# Tuning an antibody Fv against an Asp23/Gls24 family protein

The target is an Asp23/Gls24 family envelope stress response protein from Coriobacteriia.

Target sequence: MEEKLNVDGLTIAPGVVETILSLAISQIDGVAIIGAPRMSEGVISAFNKRHASQGIIVTAEEEKITVEVHVQVYYGFRLPEVAAQIRSTTADALKSQVGVDVAAVNVFIDAIQFME

Starting Fv, numbered sequentially along each chain: VH: QVQLQESGPGLVAPSQSLSITCTVSGFSLTSYTVNWVRQPPGKGLEWLGMIGEKGSTLYNSALKSRLSISKDNSKSQVFLKMNSLHTDDTARYYCAREGNLSLDYWGQGTTVTVSS VL: DIVLTQSPASLSASVGETVTITCRASGNLDGFVAWYQQKQGKSPQLLVYYASRLADGVPSRFSGSGSGTQYSLKINSLQPDDFGSYYCQHIVELPFTFGGGTKLEIK

Predicted complex (target, then binder):
Amino acid sequence: MEEKLNVDGLTIAPGVVETILSLAISQIDGVAIIGAPRMSEGVISAFNKRHASQGIIVTAEEEKITVEVHVQVYYGFRLPEVAAQIRSTTADALKSQVGVDVAAVNVFIDAIQFME
Amino acid sequence: QVQLQESGPGLVAPSQSLSITCTVSGFSLTSYTVNWVRQPPGKGLEWLGMIGEKGSTLYNSALKSRLSISKDNSKSQVFLKMNSLHTDDTARYYCAREGNLSLDYWGQGTTVTVSS
Amino acid sequence: DIVLTQSPASLSASVGETVTITCRASGNLDGFVAWYQQKQGKSPQLLVYYASRLADGVPSRFSGSGSGTQYSLKINSLQPDDFGSYYCQHIVELPFTFGGGTKLEIK
């Protein structure tokens, strides 16, 4: 199912919101990879596997915007703090660049990466 | 499907070394972190350490001086070595795959008894 | 290090009852919690990750909830196969430590 976001009569094409969020989230200290470069059998459905490998899933149902974010985080960061930064960055980017309020941002940290 | 299987020595004398092999199938060690967990008889679970997809290791700080984790990606094997065994090291030893920072698949475990 | 305290340490319940097991943390977990079931003589199995997400194949009568420092695992309509030990684990930072466990017994 393809969703478009309408803001003041402007329809936003699929994938634009995800690109905006990916760019914003990539700037957060501790975020190593946006996406789940591997897919775990039995945990994520085939539909969610595709969206999880892109790292950002935006759902718009009944005037509610929900975002799921999948990342890998560098070792040495506290995961709740990185997740909080992702949530606030996502909400801010949606409000300032898309003009929508988000109902929930669900953050999934799929792995810990070690710096070289 | 995803499987992990531990193979260990069973009975070991104090002050000797323990070596356990975890053989995995259904996934690649280059794509998943593997954790080691032990459980003394009648007691809870104790995390020992992990080896990441690129070979980085982390250890339980209380045991770090005695632990070594390594792997052979081509043989799909992860190795746990523990030196200077005490009777307190008697436990069931598990390897487990890490997905979404949780241990989504576990081996059946192997019991190691440290006794004179 | 974050300390997890599970309660109760043991629990007796009848088939068909609803039970709740709690896991309290010494510091904020922000939903970075997993729950495991261990039947006697078997390895642990993942039930819940991220506080409330069910692992595949886990019956919907299991549910996880909580926030901050307090988390719960609820089992509705207890079945004979649900008896065993239950462990919470935080996944906030390494090391990912476990709670002390809760033993669930029939009767």

Every structure here, and every verdict on whether a change helps, harms or preserves binding, is computed rather than measured.

## The light-chain framework and the CDR3 loops

Light-chain Tyr49, in the framework, has no steady contact with the target. Is there any binding penalty from histidine in its place?

None is predicted; it is a bonus, and this design becomes the current lead. The histidine makes no steady contact either, so the contacts do not explain the gain.

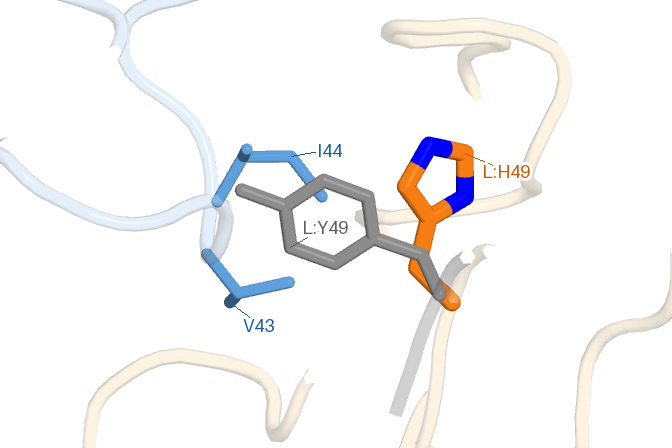
Histidine (orange) in place of light-chain Tyr49 (gray), with target Val43 and Ile44 (blue). Only one of the repeated predictions is pictured each time, with dashes for its possible hydrogen bonds; some don't hold up in repeat predictions, and the text doesn't count them.

Heavy-chain Tyr32 grazes target Arg38 and Glu41, while heavy-chain Leu101 rests against target Ile109, Ala111 and Ile112. With phenylalanine in place of Tyr32 and arginine in place of Leu101, should we expect improvement?

No, expect a steep decline. The Fv adopts a different pose, with Phe32 out of steady contact and Arg101 lying along target Ala36 to Met39, hydrogen-bonding to the backbone. A charge probably suits the leucine's nonpolar patch poorly, though neither change is tested alone.

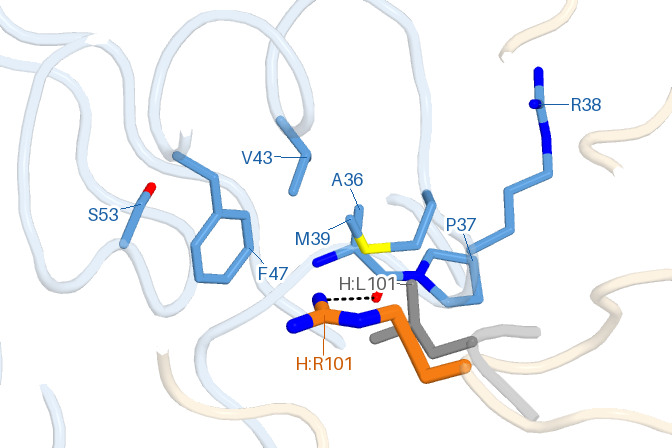
Arginine in place of heavy-chain Leu101, with target Ala36 to Met39 and the old binder laid onto the new pose.

Light-chain Ile91 brushes target Leu79, and light-chain Phe96 brushes target Leu79 and Ile112. Which way does binding move with tryptophan in place of Ile91 and leucine in place of Phe96?

Upward, by prediction, and both changes are kept. Trp91 lightly touches target Tyr75, Leu79 and Ile112, while Leu96 has no steady contact. The pose shifts, bringing heavy-chain Met50, Ser56 and Leu58 against target Tyr75, Glu116 and Phe114, respectively. Redistributing bulk in CDR-L3 may help seat the heavy chain.

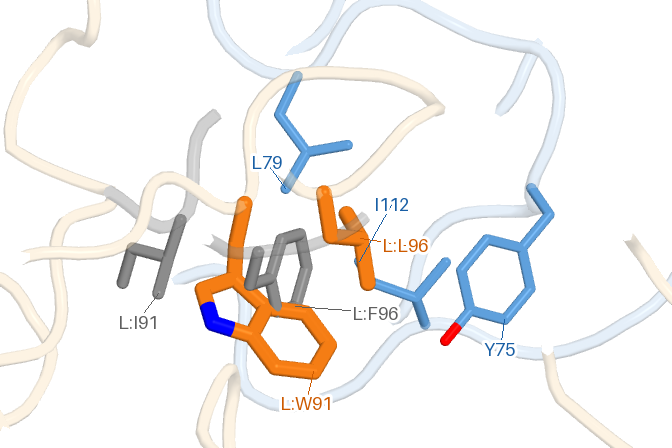
Tryptophan and leucine in place of light-chain Ile91 and Phe96, with target Tyr75, Leu79 and Ile112.

## Around target Phe114 and the Arg38 loop

Heavy-chain Lys54 lies against target Glu116, and light-chain Leu29 just reaches target Pro80. Is there a penalty for aspartate in place of Lys54 and glycine in place of Leu29?

Yes, a large predicted one, and no reliable pose emerges. Aspartate may repel the glutamate, and glycine may loosen CDR-L1.

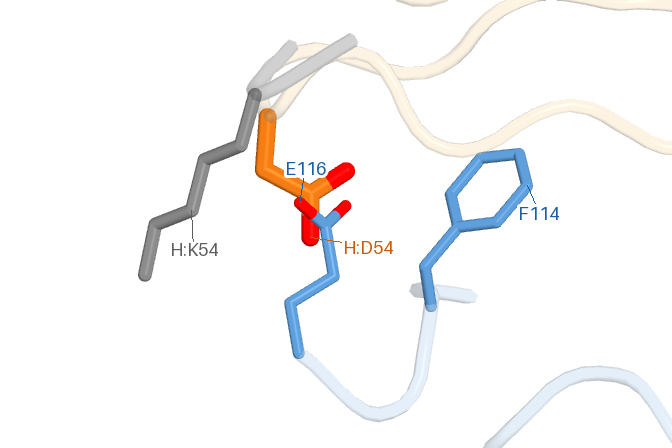
Aspartate in place of heavy-chain Lys54, laid onto the earlier pose, with target Phe114 and Glu116.

Heavy-chain Thr33 sits against target Phe114, and heavy-chain Asn100 skims target Arg38 and Asp110. Should isoleucine in place of Thr33 and valine in place of Asn100 improve the binder?

Yes, improvement is expected, and both join the current lead. Ile33 keeps the Phe114 contact and Val100 settles against Asp110, although heavy-chain Ser56 and light-chain Arg53 lose their packing with target Glu116 and Phe108. Isoleucine plausibly suits an aromatic ring better than polar threonine does, but the credit belongs to the pair.

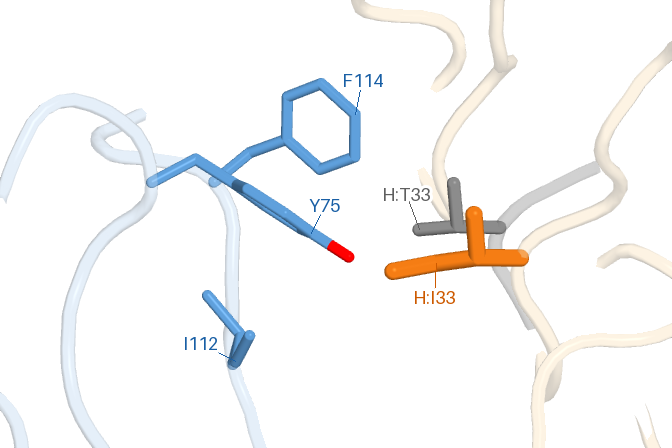
Isoleucine in place of heavy-chain Thr33, with target Tyr75, Ile112 and Phe114.

Heavy-chain Ser31 makes only glancing contact with target Arg38. In which direction does glutamine in its place take binding?

Neither, as predicted binding holds about level, so serine stays. The glutamine meets target Ser40 and its backbone hydrogen-bonds to Arg38, showing that added contacts need not improve a design.

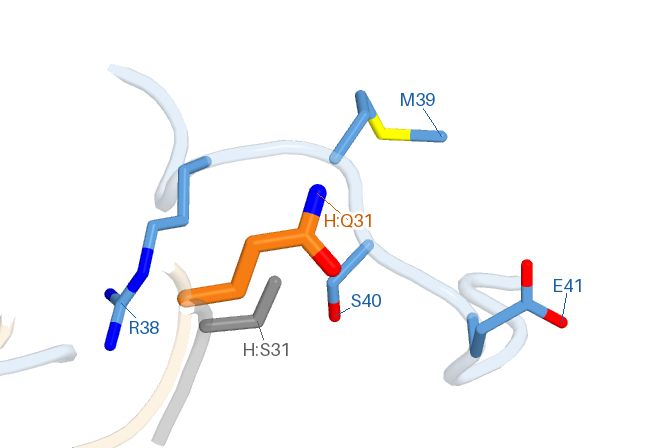
Glutamine in place of heavy-chain Ser31, with target Arg38 to Glu41.

Heavy-chain Tyr32 now leans on target Glu41, and heavy-chain Thr57 grazes target Phe114. Do aspartate in place of Tyr32 and asparagine in place of Thr57 carry a penalty?

Yes, predicted binding weakens. Asp32 has no steady contact, Asn57 still grazes Phe114, and light-chain Arg53 regains target Phe108. Trading a ring for a negative charge near Glu41 is a plausible cause.

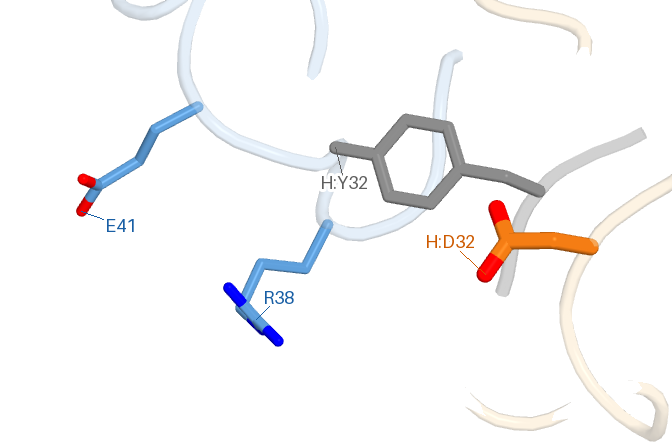
Aspartate in place of heavy-chain Tyr32, with target Arg38 and Glu41.

## Target Tyr75 to Pro80 and the light-chain side

Heavy-chain Leu58 nestles against target Tyr75 and Phe114, while light-chain Glu93 forms a salt bridge with target Arg78. Should we expect a gain from phenylalanine in place of Leu58 and aspartate in place of Glu93?

No, expect a large loss. Asp93 keeps the salt bridge, but the pose shifts and Phe58 retains only Phe114. The rigid ring may fit less well beside the two target aromatics, though the shorter acid could also contribute.

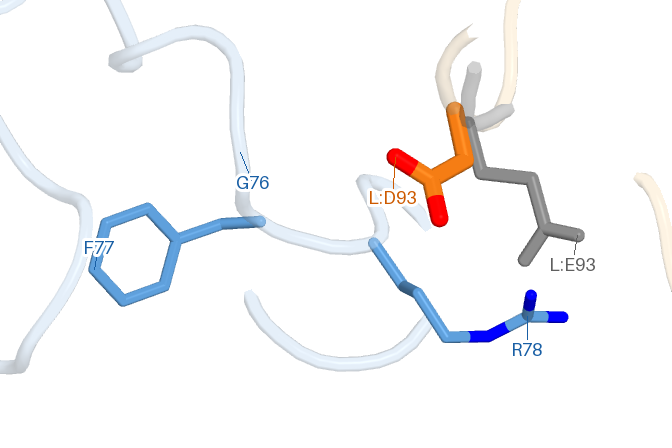
Aspartate in place of light-chain Glu93, with target Gly76, Phe77 and Arg78.

Light-chain Phe32 covers target Leu79, Pro80 and Ile109, and heavy-chain Ser31 skims target Arg38. Where does binding go with lysine in place of Phe32 and threonine in place of Ser31?

Sharply downward in the prediction, with no dependable pose. The likelier culprit is lysine, which brings a charge to a hydrophobic surface.

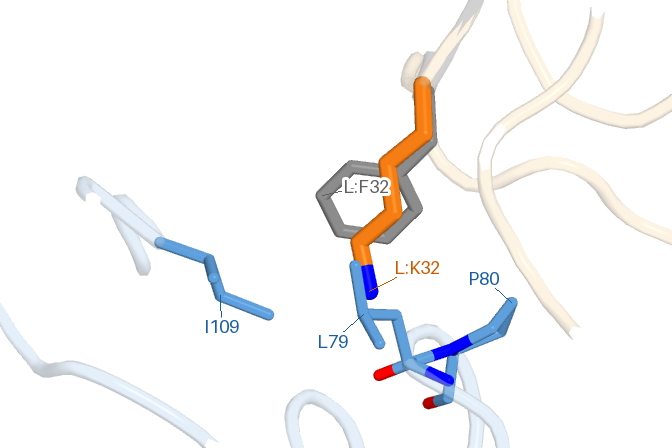
Lysine in place of light-chain Phe32, laid onto the earlier pose, with target Leu79, Pro80 and Ile109.

Light-chain His49 still has no steady partner on the target. Is there any cost to restoring tyrosine in its place?

None is predicted, and no bonus either, so histidine stays. Tyrosine also lacks steady contact. The earlier advantage of histidine does not show in this background, and the contacts offer no reason.

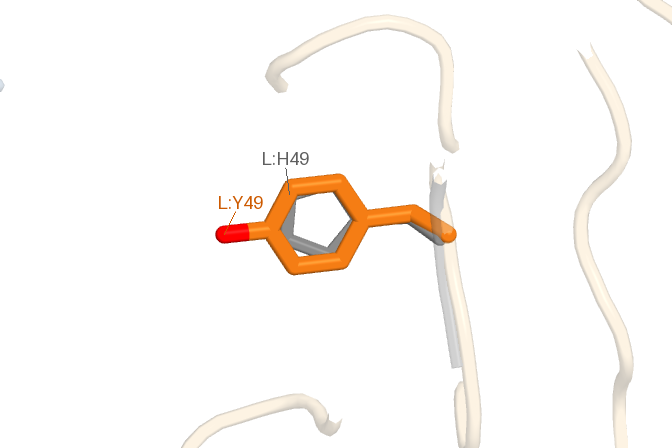
Tyrosine in place of light-chain His49, with no target residue near enough to draw.

## Along target Ile109 to Phe114

Heavy-chain Ser31 and Gly52 lightly touch target Arg38 and Phe114, respectively. Would histidine in place of Ser31 and tyrosine in place of Gly52 improve the binder?

No, expect a severe decline, and the Fv cannot be placed with confidence. Glycine has no side chain, so a tyrosine there may crowd Phe114 or distort CDR-H2.

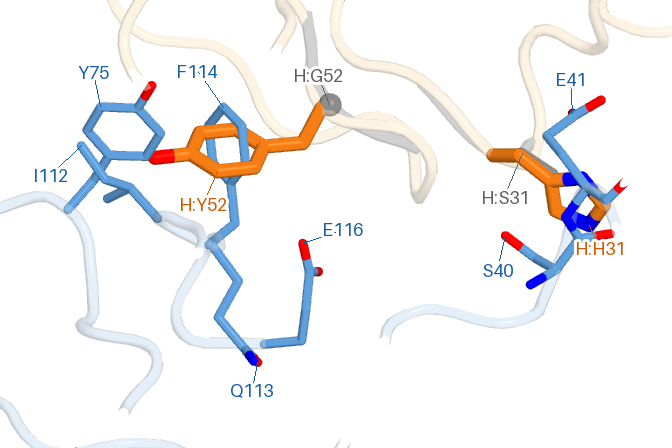
Histidine and tyrosine in place of heavy-chain Ser31 and Gly52, laid onto the earlier pose, with target residues including Ser40, Glu41, Tyr75 and Phe114.

Light-chain Tyr50 hydrogen-bonds to the backbone of target Ile109, and heavy-chain Ser31 brushes target Arg38. Which way does binding move with asparagine in place of Tyr50 and glutamine in place of Ser31?

Computed binding hardly moves, and the current lead stands. Neither new residue makes steady contact, which suggests that this hydrogen bond is dispensable.

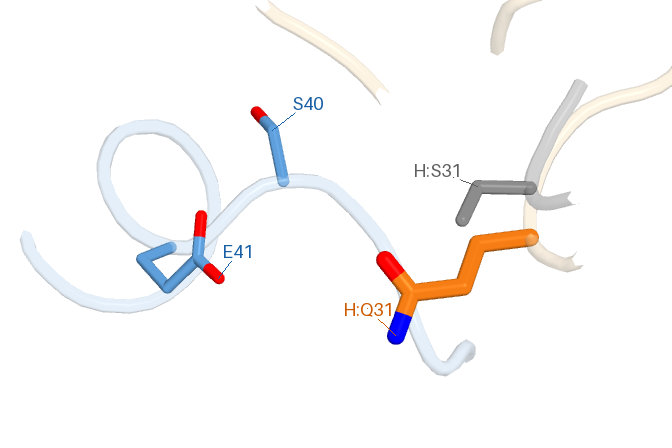
Glutamine in place of heavy-chain Ser31, with target Ser40 and Glu41.

Heavy-chain Phe27 has no steady target contact, while heavy-chain Leu101 now presses against target Leu79 and Ile112. Is there a penalty for lysine in place of Phe27 and tyrosine in place of Leu101?

Yes, a heavy one is predicted, with no trustworthy pose. Tyrosine, like arginine before it, may be too large and polar for this patch. Losing Phe27 could also unsettle the fold of CDR-H1.

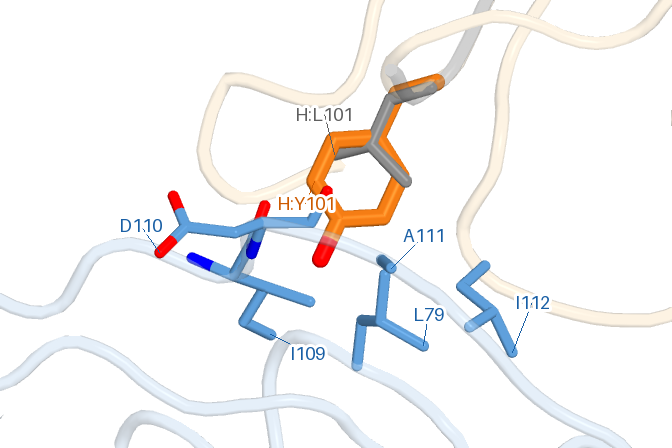
Tyrosine in place of heavy-chain Leu101, laid onto the earlier pose, with target Leu79 and Ile109 to Ile112.

Light-chain Trp91 skims target Tyr75, Leu79 and Ile112. If we put isoleucine back in its place, should we expect improvement?

No, expect a decline. Isoleucine packs against Ile112 alone. This single change shows that tryptophan contributes in the current lead, perhaps because its broad ring fills space among several hydrophobic neighbors.

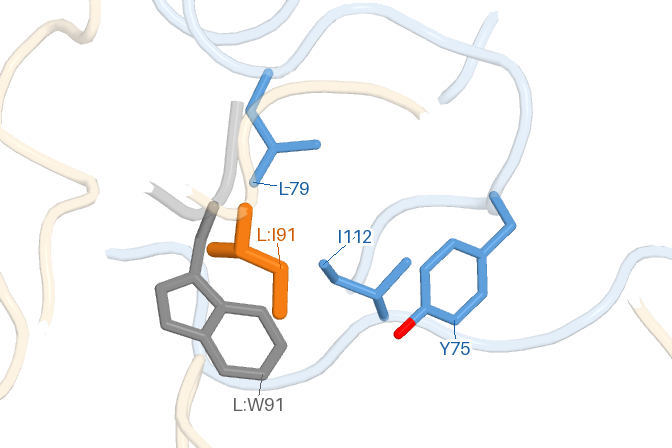
Isoleucine in place of light-chain Trp91, with target Tyr75, Leu79 and Ile112.

## Target Leu79 and the charged flanks

Light-chain Val92 shares a backbone hydrogen bond with target Leu79 and rests on target Pro80, which light-chain Leu29 also grazes. Where does binding go with threonine in place of Leu29 and isoleucine in place of Val92?

Far downward, by prediction, and the pose is uncertain. Extra bulk at position 92 might disturb the backbone pairing. Alternatively, Leu29 may support CDR-L1, since both trials that replace it fare badly.

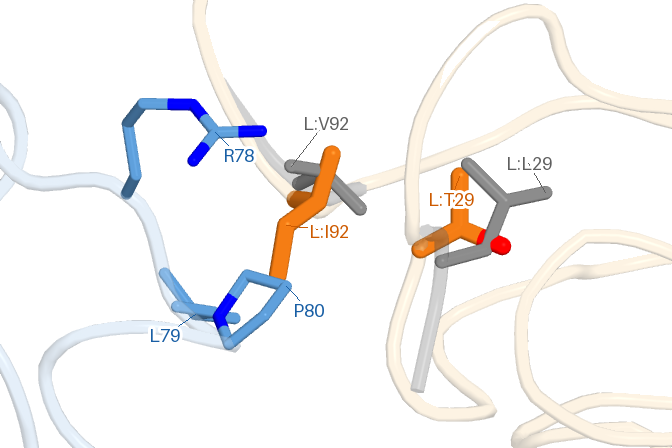
Threonine and isoleucine in place of light-chain Leu29 and Val92, laid onto the earlier pose, with target Arg78, Leu79 and Pro80.

Heavy-chain Glu53 forms a salt bridge with target Arg38, and heavy-chain Lys54 meets target Glu116. Is there any cost to lysine in place of Glu53 and arginine in place of Lys54?

Yes, a large predicted cost, with no convincing pose. Arginine preserves the charge at position 54, so suspicion falls mainly on the charge reversal facing Arg38.

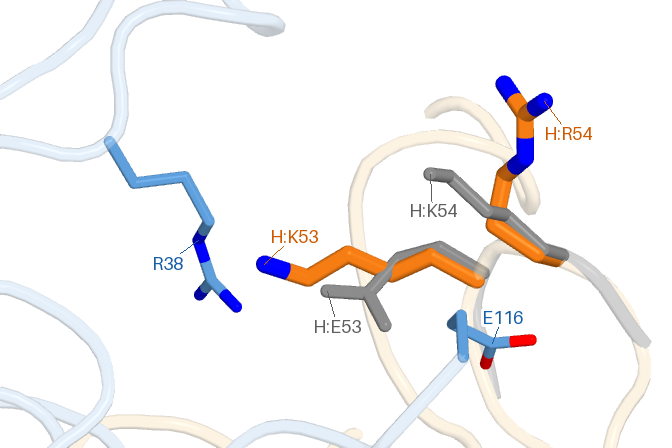
Lysine and arginine in place of heavy-chain Glu53 and Lys54, laid onto the earlier pose, with target Arg38 and Glu116.

Heavy-chain Val100 lies against target Asp110, and light-chain Trp91 brushes target Tyr75, Leu79 and Ile112. Should restoring asparagine in place of Val100 and isoleucine in place of Trp91 help?

No, expect weaker binding. Asn100 just reaches target Glu41, Ile91 meets Ile112, and heavy-chain Leu101 picks up target Ile109 and Ala111. Removing the tryptophan alone also causes a decline, so the valine's own worth remains unclear.

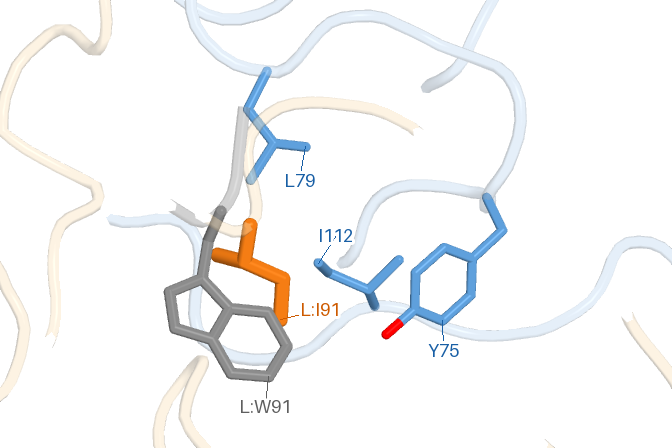
Isoleucine in place of light-chain Trp91, shown with target Tyr75, Leu79 and Ile112.

Heavy-chain Ser31 remains in faint contact with target Arg38. In which direction does asparagine in its place move binding?

No real movement is predicted, and serine stays. Asparagine touches Arg38 just as faintly, suggesting that this side chain contributes little.

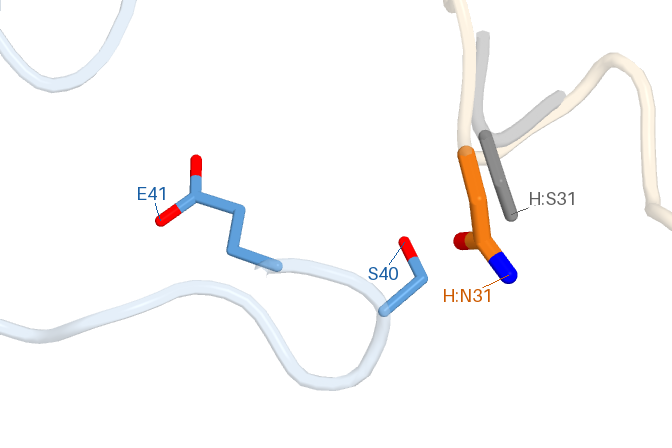
Asparagine in place of heavy-chain Ser31, with target Ser40 and Glu41.

## The whole interface

The best design carries heavy-chain Ile33 and Val100 with light-chain His49, Trp91 and Leu96. It is predicted to bind far better than the starting Fv, through a confidently modelled interface.

Its sequence: VH: QVQLQESGPGLVAPSQSLSITCTVSGFSLTSYIVNWVRQPPGKGLEWLGMIGEKGSTLYNSALKSRLSISKDNSKSQVFLKMNSLHTDDTARYYCAREGVLSLDYWGQGTTVTVSS VL: DIVLTQSPASLSASVGETVTITCRASGNLDGFVAWYQQKQGKSPQLLVHYASRLADGVPSRFSGSGSGTQYSLKINSLQPDDFGSYYCQHWVELPLTFGGGTKLEIK

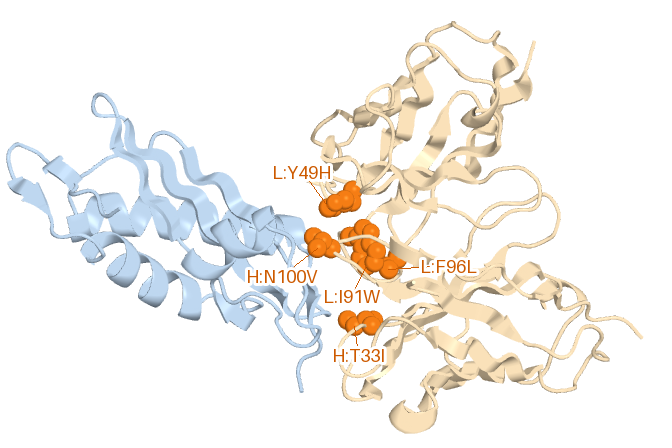
The whole final complex, with the target pale blue, the binder pale orange and the side chains that differ from the start as orange spheres.

The predictions favor well-fitted hydrophobic cover for two adjoining target surfaces. Around target Leu79, Pro80, Ile109 and Ile112, that means aromatic rings at light-chain Phe32 and Trp91 and a medium-sized aliphatic side chain at heavy-chain Leu101, with light-chain Val92 pairing backbone to backbone. Around target Tyr75 and Phe114, it means nonpolar, nonaromatic side chains at heavy-chain Ile33, Met50 and Leu58 and light-chain Leu94, with heavy-chain Gly52 leaving room.

The favored design also complements the surrounding charges. Heavy-chain Glu53 pairs with target Arg38, light-chain Glu93 with target Arg78 and light-chain Asp30 with target Arg87, while heavy-chain Lys54 faces target Glu116. Heavy-chain position 31 accepts glutamine or asparagine, and light-chain position 50 appears to accept asparagine, without gain.

Most of the warnings come from paired changes, so they are inferences. The predictions argue against putting charges on the hydrophobic surfaces, setting like charges face to face, adding bulk at heavy-chain positions 52, 58 and 101, and shrinking light-chain Leu29.